A phenylalanine sits on one of the target's strands, amid a nonpolar surface of isoleucine, valine and methionine side chains. The target is a DUF3617 family protein from Craterilacuibacter, possibly just one domain of it, and its partner is a helical minibinder of 72 residues.

Target sequence: MRRFAPALLFALASPVFAASPMQPGLWEITTTIQIPGVKTDTPPVTARQCFSPAQLKETGHPLPASPGCTITDSKHSGEITRWQMQCKMENSVMNATGEIHYSAQSYQGSARFSDSSGKKTETVVHRYSGKRLGACP

Starting binder: MSLFEQFKEKLRRMMERTDNSEQRRVLQRMLEILEKVFDKLKEDDDDERVGRSILEKLIFMLEGILEKFINQ

Predicted starting complex, target first:
């Protein structure tokens, strides 16, 4: 007698990533940079970027990946994203930590870039803000 | 040519490429700020490593941002 074995559906449990709270669409991103020892911040620089759902799932924040950089930690909790990044430069390693606070149509955040020593006198601070303009063209 | 001088020349070429006067004013102001950082390097031997470290981080972060700025 052959007994009918029920087919076992193996649901592969994928690792669950906390989704980025950032809305897909066309964003206008403004950046200023604070330089230690220089009293005036850099002038605001504004650029537009389209973020697809796939891009936000992959990166989780609006900063473009740079060559030689690896995101070493990324956590989304509610409307806040905290991340860490390490960049290998020609003769040094740069570490970055960032925090971004989202609302439905905007964000504000900053990232601190330092060498491996973490000295504040060598820390450059990037401040970012974003405003959603609508759907991507 | 040093990394700093190469980046300054890149900024000047960006200013030549753009027809937008607002973009040109922003690039000119950026160049002025970089010159101040560079002058700090030359005038204070005790701060040379610190000033160079700051400048390298600044250039690293600005290269992509400014290209998007002038092409938008």
């Amino acid at each position: 007698m052959r007994r009918f074995a029920p087919a076992l559906l193996f649901a592969l449990a994928s690792p669950v990533f906390a989704a980025s709270p950032m809305q897909p669409g066309l964003w206008e991103i403004t950046t200023t940079i604070q330089i230690p020892g220089v009293k005036t911040d850099t002038p605001p620089v504004t650029a537009r970027q389209c973020f697809s759902p796939a891009q936000l799932k992959e990166t989780g924040h609006p900063l473009p990946a740079s060559p030689g950089c690896t995101i070493t930690d990324s956590k989304h909790s509610g409307e806040i994203t905290r991340w860490q990044m390490q960049c290998k430069m020609e003769n040094s390693v740069m570490n970055a930590t960032g925090e971004i606070h989202y609302s439905a149509q905007s964000y504000q955040g900053s990232a601190r870039f330092s060498d491996s020593s973490g000295k504040k006198t060598e820390t450059v601070v990037h401040r970012y803000s974003g405003k959603r303009l609508g759907a991507c063209p | 040519m040093s990394l700093f001088e190469q980046f300054k020349e890149k900024l000047r070429r960006m200013m030549e490429r753009t027809d937008n006067s607002e973009q040109r004013r922003v690039l000119q102001r950026m160049l002025e700020i970089l010159e101040k950082v560079f002058d700090k390097l030359k005038e204070d031997d005790d701060d040379e490593r610190v000033g160079r470290s700051i400048l390298e981080k600044l250039i690293f972060m600005l290269e992509g941002i400014l290209e998007k700025f002038i092409n938008q």

Every structure here is modelled, and every effect on binding is a computed judgment of the interface rather than a measurement. Each step swaps binder residues and is compared with the reference, the top-ranked design up to that point.

What does Ile33Met do in the binder's second helix, where the isoleucine rests on the target's Thr42? The design ranks higher and becomes the reference. Methionine keeps that contact and adds the target's Asp41, so a longer, more flexible chain probably follows this loop more closely.

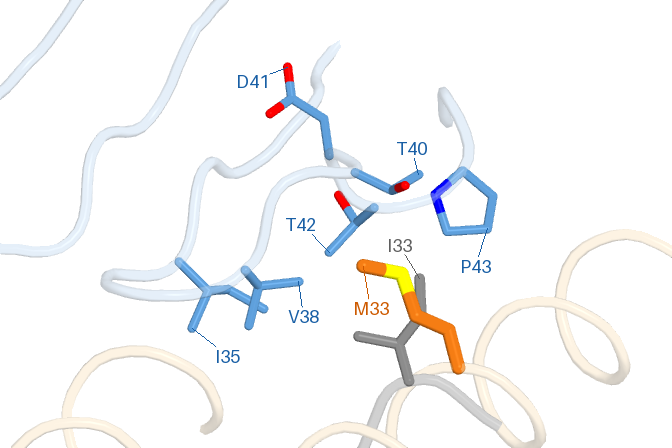
Ile33Met near target Asp41 and Thr42, with the old side chain gray, the new one orange and target residues blue. Only one of the repeated predictions is pictured each time, with dashes for its possible hydrogen bonds; the description keeps to bonds found in a majority of the models.

Arg29 only grazes the target's Pro43, so how does Arg29Tyr fare? It ranks far lower, and the model cannot place the binder reliably. So faint an original contact does not explain a loss this large.

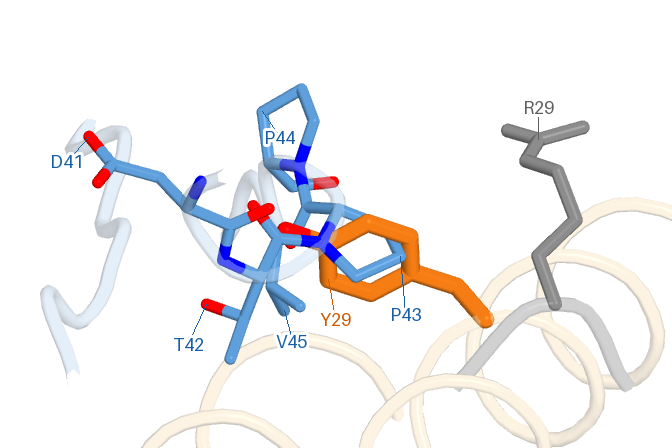
Arg29Tyr, laid onto the earlier design's pose, near target Pro43.

On the third helix, Leu62 lies against the target's Ile33. What comes of Leu62Ile? The ranking is far worse. Isoleucine hardly reaches that partner, and the binder's Met30 loses the target's Thr42 and Pro43. Branching next to the backbone may disturb how both helices sit.

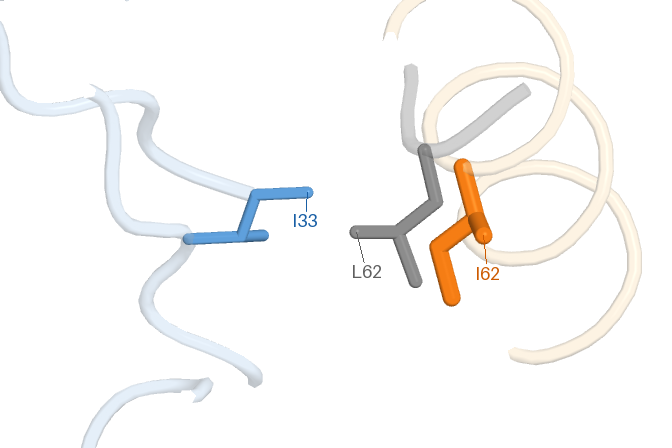
Leu62Ile beside target Ile33.

What about Lys68Arg, where the lysine hydrogen-bonds to the target's Gln49? The ranking hardly moves, and lysine stays. Arginine keeps the bond and also touches the target's Ala47 and Pro64, but these extra contacts at the edge seem to count for little.

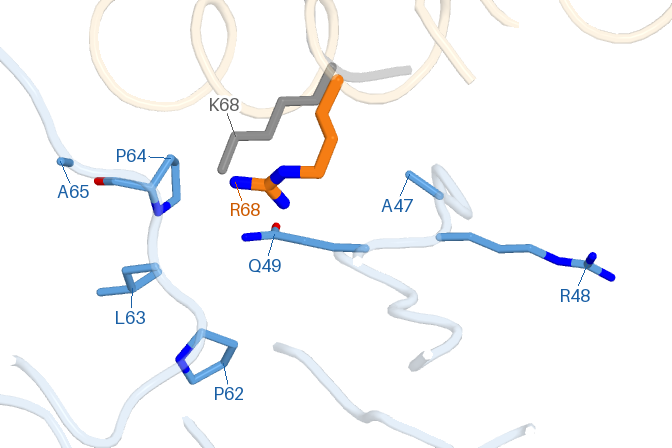
Lys68Arg with target Ala47, Gln49 and Pro64.

Leu66 leans on the target's Val45. Where does Leu66Val land? Far below the reference. Valine makes no lasting contact with the target, and the binder's Met30 again loses Thr42 and Pro43 there. Leucine's reach probably helps seat the neighboring helix too.

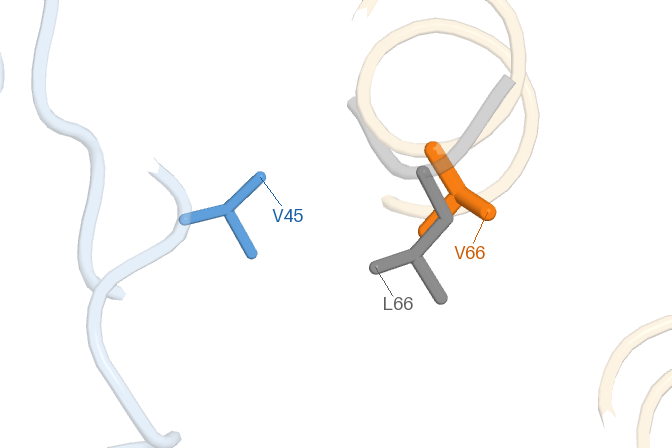
Leu66Val beside target Val45.

What happens when Ile54Val, Phe60Gly and Ile65Gly come together? On the target, Ile54 touches Pro36 and Glu122; Phe60 covers Ser66, Cys69, Cys87, Met89 and Met94; and Ile65 meets Thr31, Ile33, Val45 and His126. The variant ranks far worse, without a trustworthy placement. Glycines strip away nonpolar surface and tend to loosen helices, though no single swap can be blamed.

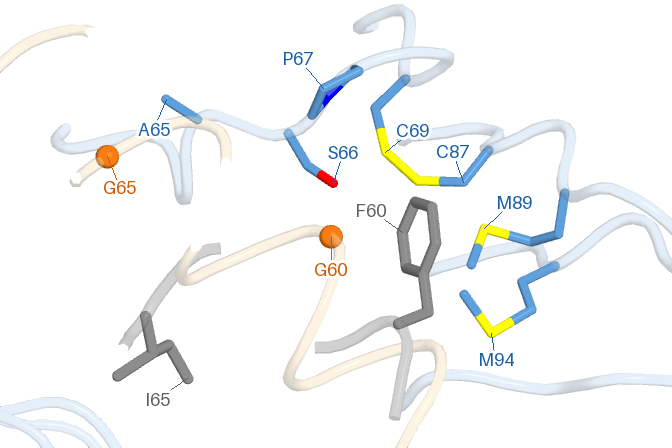
Phe60Gly and Ile65Gly, with target residues including Cys69, Cys87, Met89 and Met94.

And Ile54Tyr alone, replacing the isoleucine that lies against the target's Pro36 and Glu122? This ranks far lower. Tyrosine leaves Pro36, touches the target's Thr121 and hydrogen-bonds to the backbone of its Glu122, while the binder's Arg49 and Val50 lose their hold on that glutamate. The ring seems too bulky for this spot.

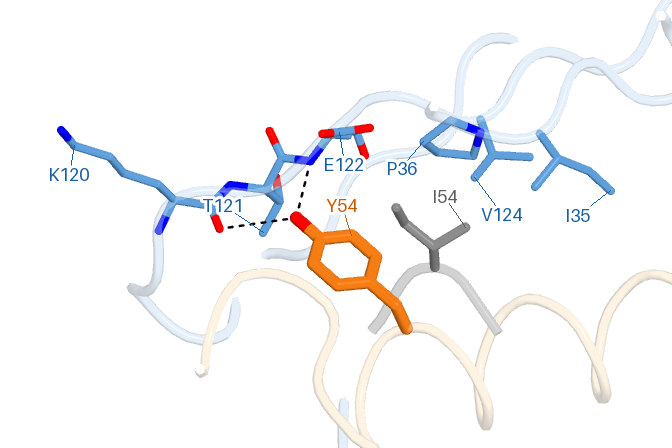
Ile54Tyr among target Pro36, Thr121 and Glu122.

How do Met30Leu, Ser53Arg and Leu58Val fare together? Met30 touches the target's Thr42 and Pro43, Ser53 brushes its Asp115 and Glu122, and Leu58 contacts its Ile33 and Ile35. The trio ranks higher, and all three enter the reference. Leu30 keeps Thr42, Arg53 forms salt bridges with both acids, and Val58 adds the target's Val124. Either charge pairing or closer nonpolar fit could be responsible.

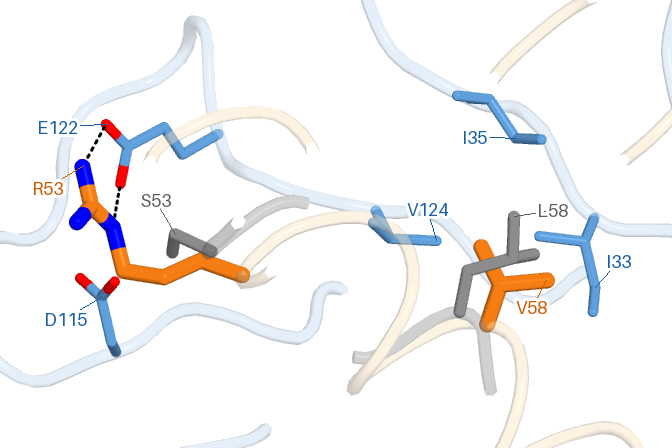
Leu58Val and Ser53Arg with target Ile33, Ile35, Asp115, Glu122 and Val124.

What, then, does Arg53Ser do to a design whose arginine pairs with the target's Asp115 and Glu122? It ranks about the same, and Arg53 is retained. Serine only skims the acids, so those salt bridges appear dispensable. The previous gain more likely comes from the binder's Leu30, Val58 or both.

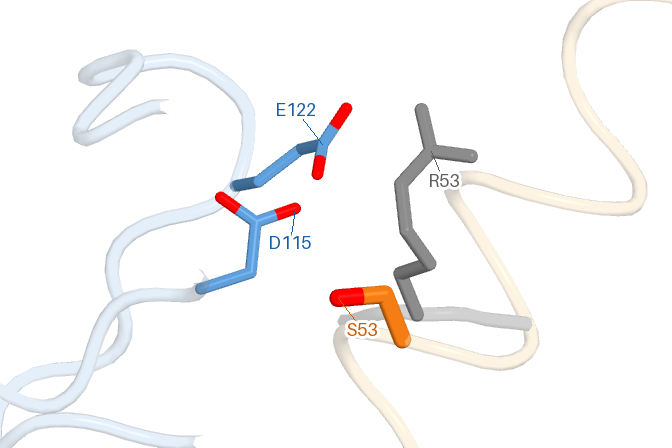
Arg53Ser facing target Asp115 and Glu122.

Val26 is only just within reach of the target's Pro44 and Val45. Does Val26Leu make a difference? None to speak of in the ranking, so valine remains. Leucine does settle against Val45, but this peripheral contact apparently adds little.

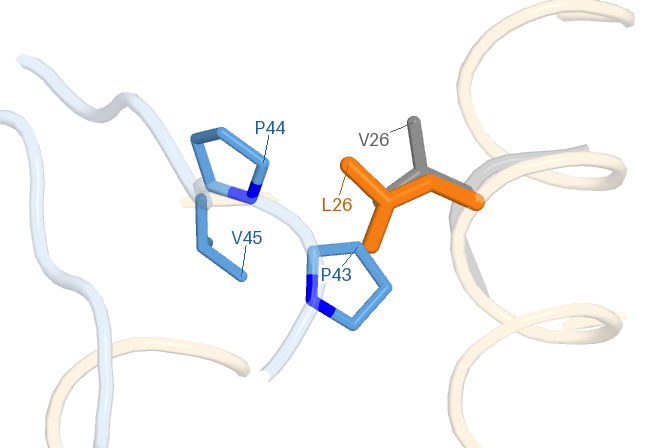
Val26Leu near target Pro44 and Val45.

What of Val50Ile, where the valine rests against the target's Glu122? It ranks level with the reference and is not kept. Isoleucine touches the same glutamate, and its extra carbon finds no new partner.

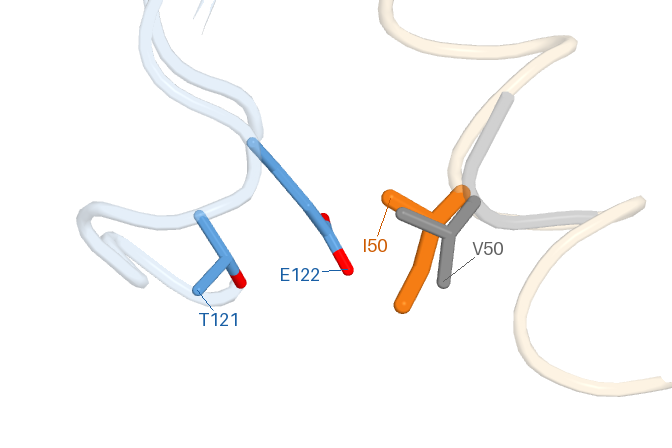
Val50Ile beside target Thr121 and Glu122.

Lys68 now lies along the target's Gln49. How does the neutral replacement Lys68Gln compare? Again the ranking holds steady, and the reference stands. Glutamine makes only glancing contact with the target's Ala47, Arg48 and Gln49. With arginine also equivalent, neither charge nor close contact seems essential here.

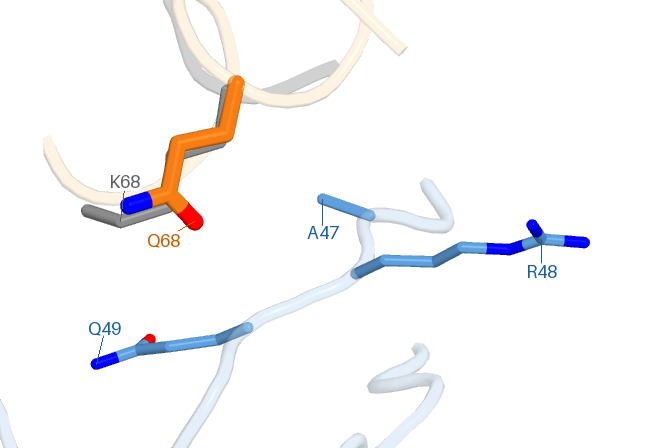
Lys68Gln near target Ala47, Arg48 and Gln49.

What follows from combining Arg53Gly, Glu56Ile and Lys57Tyr? Arg53 bridges to the target's Asp115 and Glu122, and Glu56 grazes its Met89. Lys57 stretches across the target's Met94, Phe113, Ser114 and Val124 and pairs with Asp115. The combination ranks far lower, with no dependable binding arrangement. Since serine is tolerated at 53, lost arginine bridges alone are an unlikely cause. A ring crowding position 57 or a glycine weakening the helix is plausible, but the effects cannot be separated.

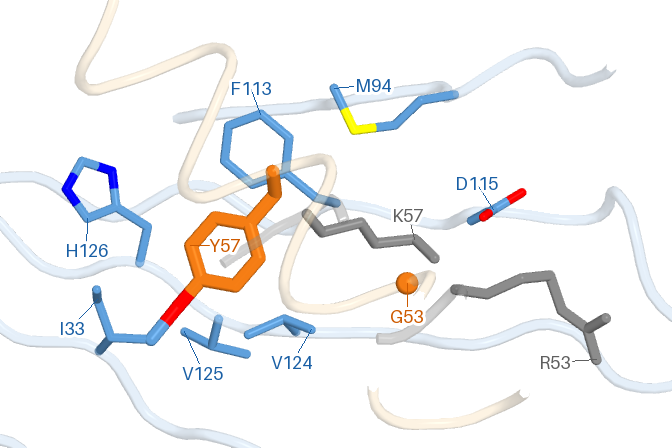
Lys57Tyr and Arg53Gly, with target Met94, Phe113, Asp115 and Val124.

And Arg53Lys by itself, at the arginine that pairs with the target's Asp115 and Glu122? The two designs rank alike, and arginine stays. Lysine preserves both salt bridges, as one might expect of another long, positive side chain.

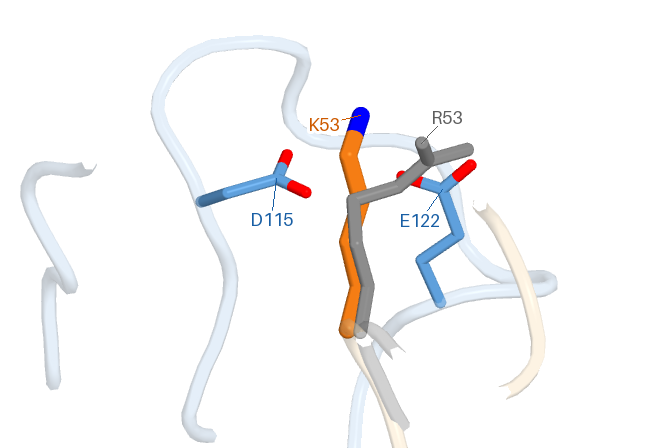
Arg53Lys facing target Asp115 and Glu122.

Met61 sits among the target's Ile33, Phe113, Val124 and His126. What does Met61Ile bring? A better ranking, making this the new reference. Isoleucine gives up Val124 but keeps the rest, while the binder's Phe60 gains the target's Met85 and its Ile65 gains the target's Ile29. A more compact residue may let the helix nestle closer to the strands.

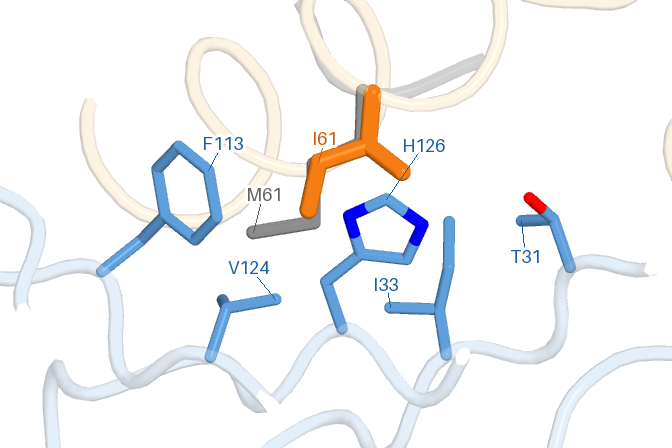
Met61Ile among target Ile33, Phe113, Val124 and His126.

How does the design respond to Arg29Ile, Glu56Leu and Leu62Ala? Arg29 touches the target's Pro43, Glu56 hydrogen-bonds to its Ser92, and Leu62 contacts its Ile33. It ranks far worse, and its position on the target becomes uncertain. Positions 29 and 62 have each proved sensitive alone, so either could contribute, as could the swap at 56.

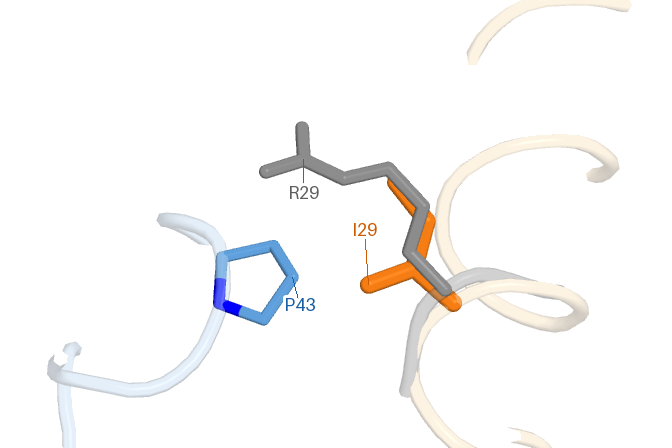
Arg29Ile, laid onto the earlier design's pose, beside target Pro43.

Lys57 crosses the target's Met94, Phe113, Ser114 and Val124 and hydrogen-bonds to the backbone of its Glu122. What is the effect of Lys57Ile? The design ranks lower. Isoleucine keeps those surface contacts but cannot make the hydrogen bond, and the binder's Arg53 and Glu56 lose polar links as well. Lysine probably suits the site by combining a nonpolar stem with a polar tip.

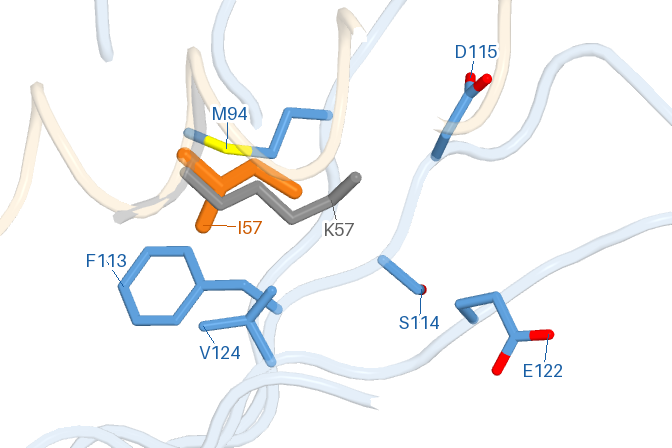
Lys57Ile with target Met94, Phe113, Glu122 and Val124.

Phe69 covers the target's Val45, so what does Phe69Asn yield? A worse rank than the reference. Asparagine hydrogen-bonds to the backbone of the target's Thr46 and touches its Ala47, but leaves Val45. The new bond apparently fails to repay the lost nonpolar cover.

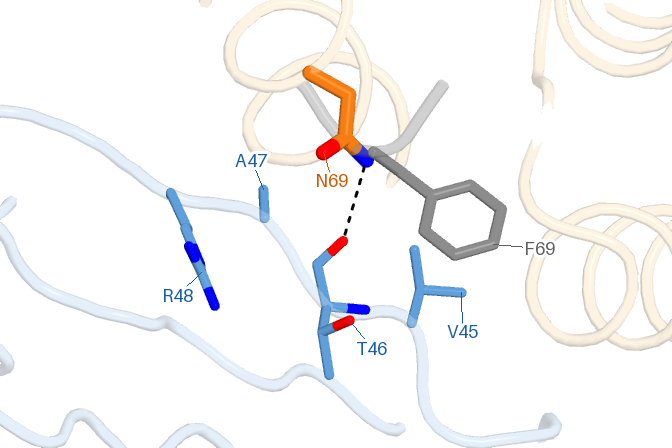
Phe69Asn near target Val45, Thr46 and Ala47.

What about Val26Ile, where the valine skims the target's Pro43, Pro44 and Val45? The ranking is essentially unchanged, and valine is kept. Isoleucine touches them just as lightly, which, like the leucine result, suggests a forgiving position.

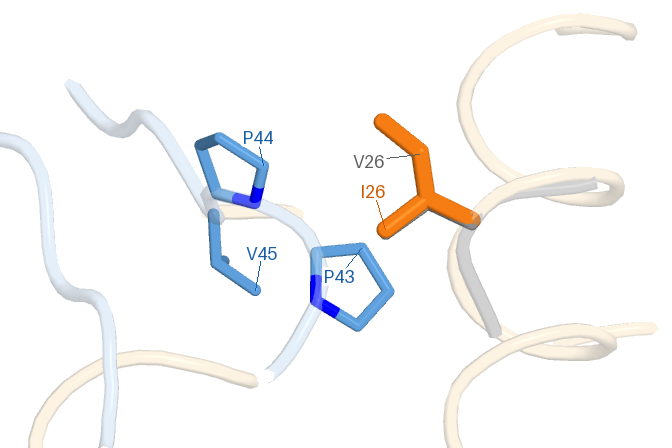
Val26Ile near target Pro43, Pro44 and Val45.

The best design overall carries Met30Leu, Ile33Met, Ser53Arg, Leu58Val and Met61Ile. It ranks far higher than the start, and its interface is predicted with confidence.

Final binder: MSLFEQFKEKLRRMMERTDNSEQRRVLQRLLEMLEKVFDKLKEDDDDERVGRRILEKVIFILEGILEKFINQ

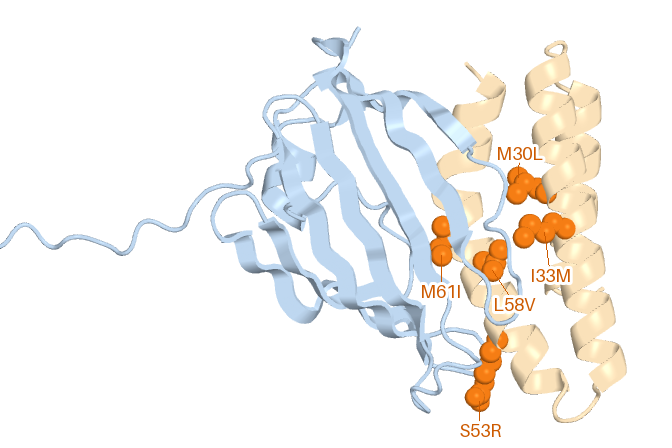
The whole final complex, with the target pale blue, the binder pale orange and side chains that differ from the start as orange spheres.

What does this target want from a binder? The predictions favor a third helix that lays well-fitted nonpolar side chains across the target's Ile33, Val45 and Phe113 and their neighbors. On the binder, that means isoleucine at 54 and 61, leucine at 62 and 66, and phenylalanine at 69. Phe60 and Ile65 make broad contacts, and Val58 belongs to a favorable combination, though none is tested alone. Position 57 favors lysine's long stem and polar tip. On the second helix, Met33 suits the target's Asp41 and Thr42, with Leu30 alongside and Arg29 best left in place.

Binder positions 26, 50, 53 and 68 accept the single swaps tried, with no predicted gain from added contacts or salt bridges. The predictions argue against tyrosine at 29 or 54, isoleucine at 57 or 62, valine at 66 and asparagine at 69, and, less specifically, against combinations that put glycine into the binding helix.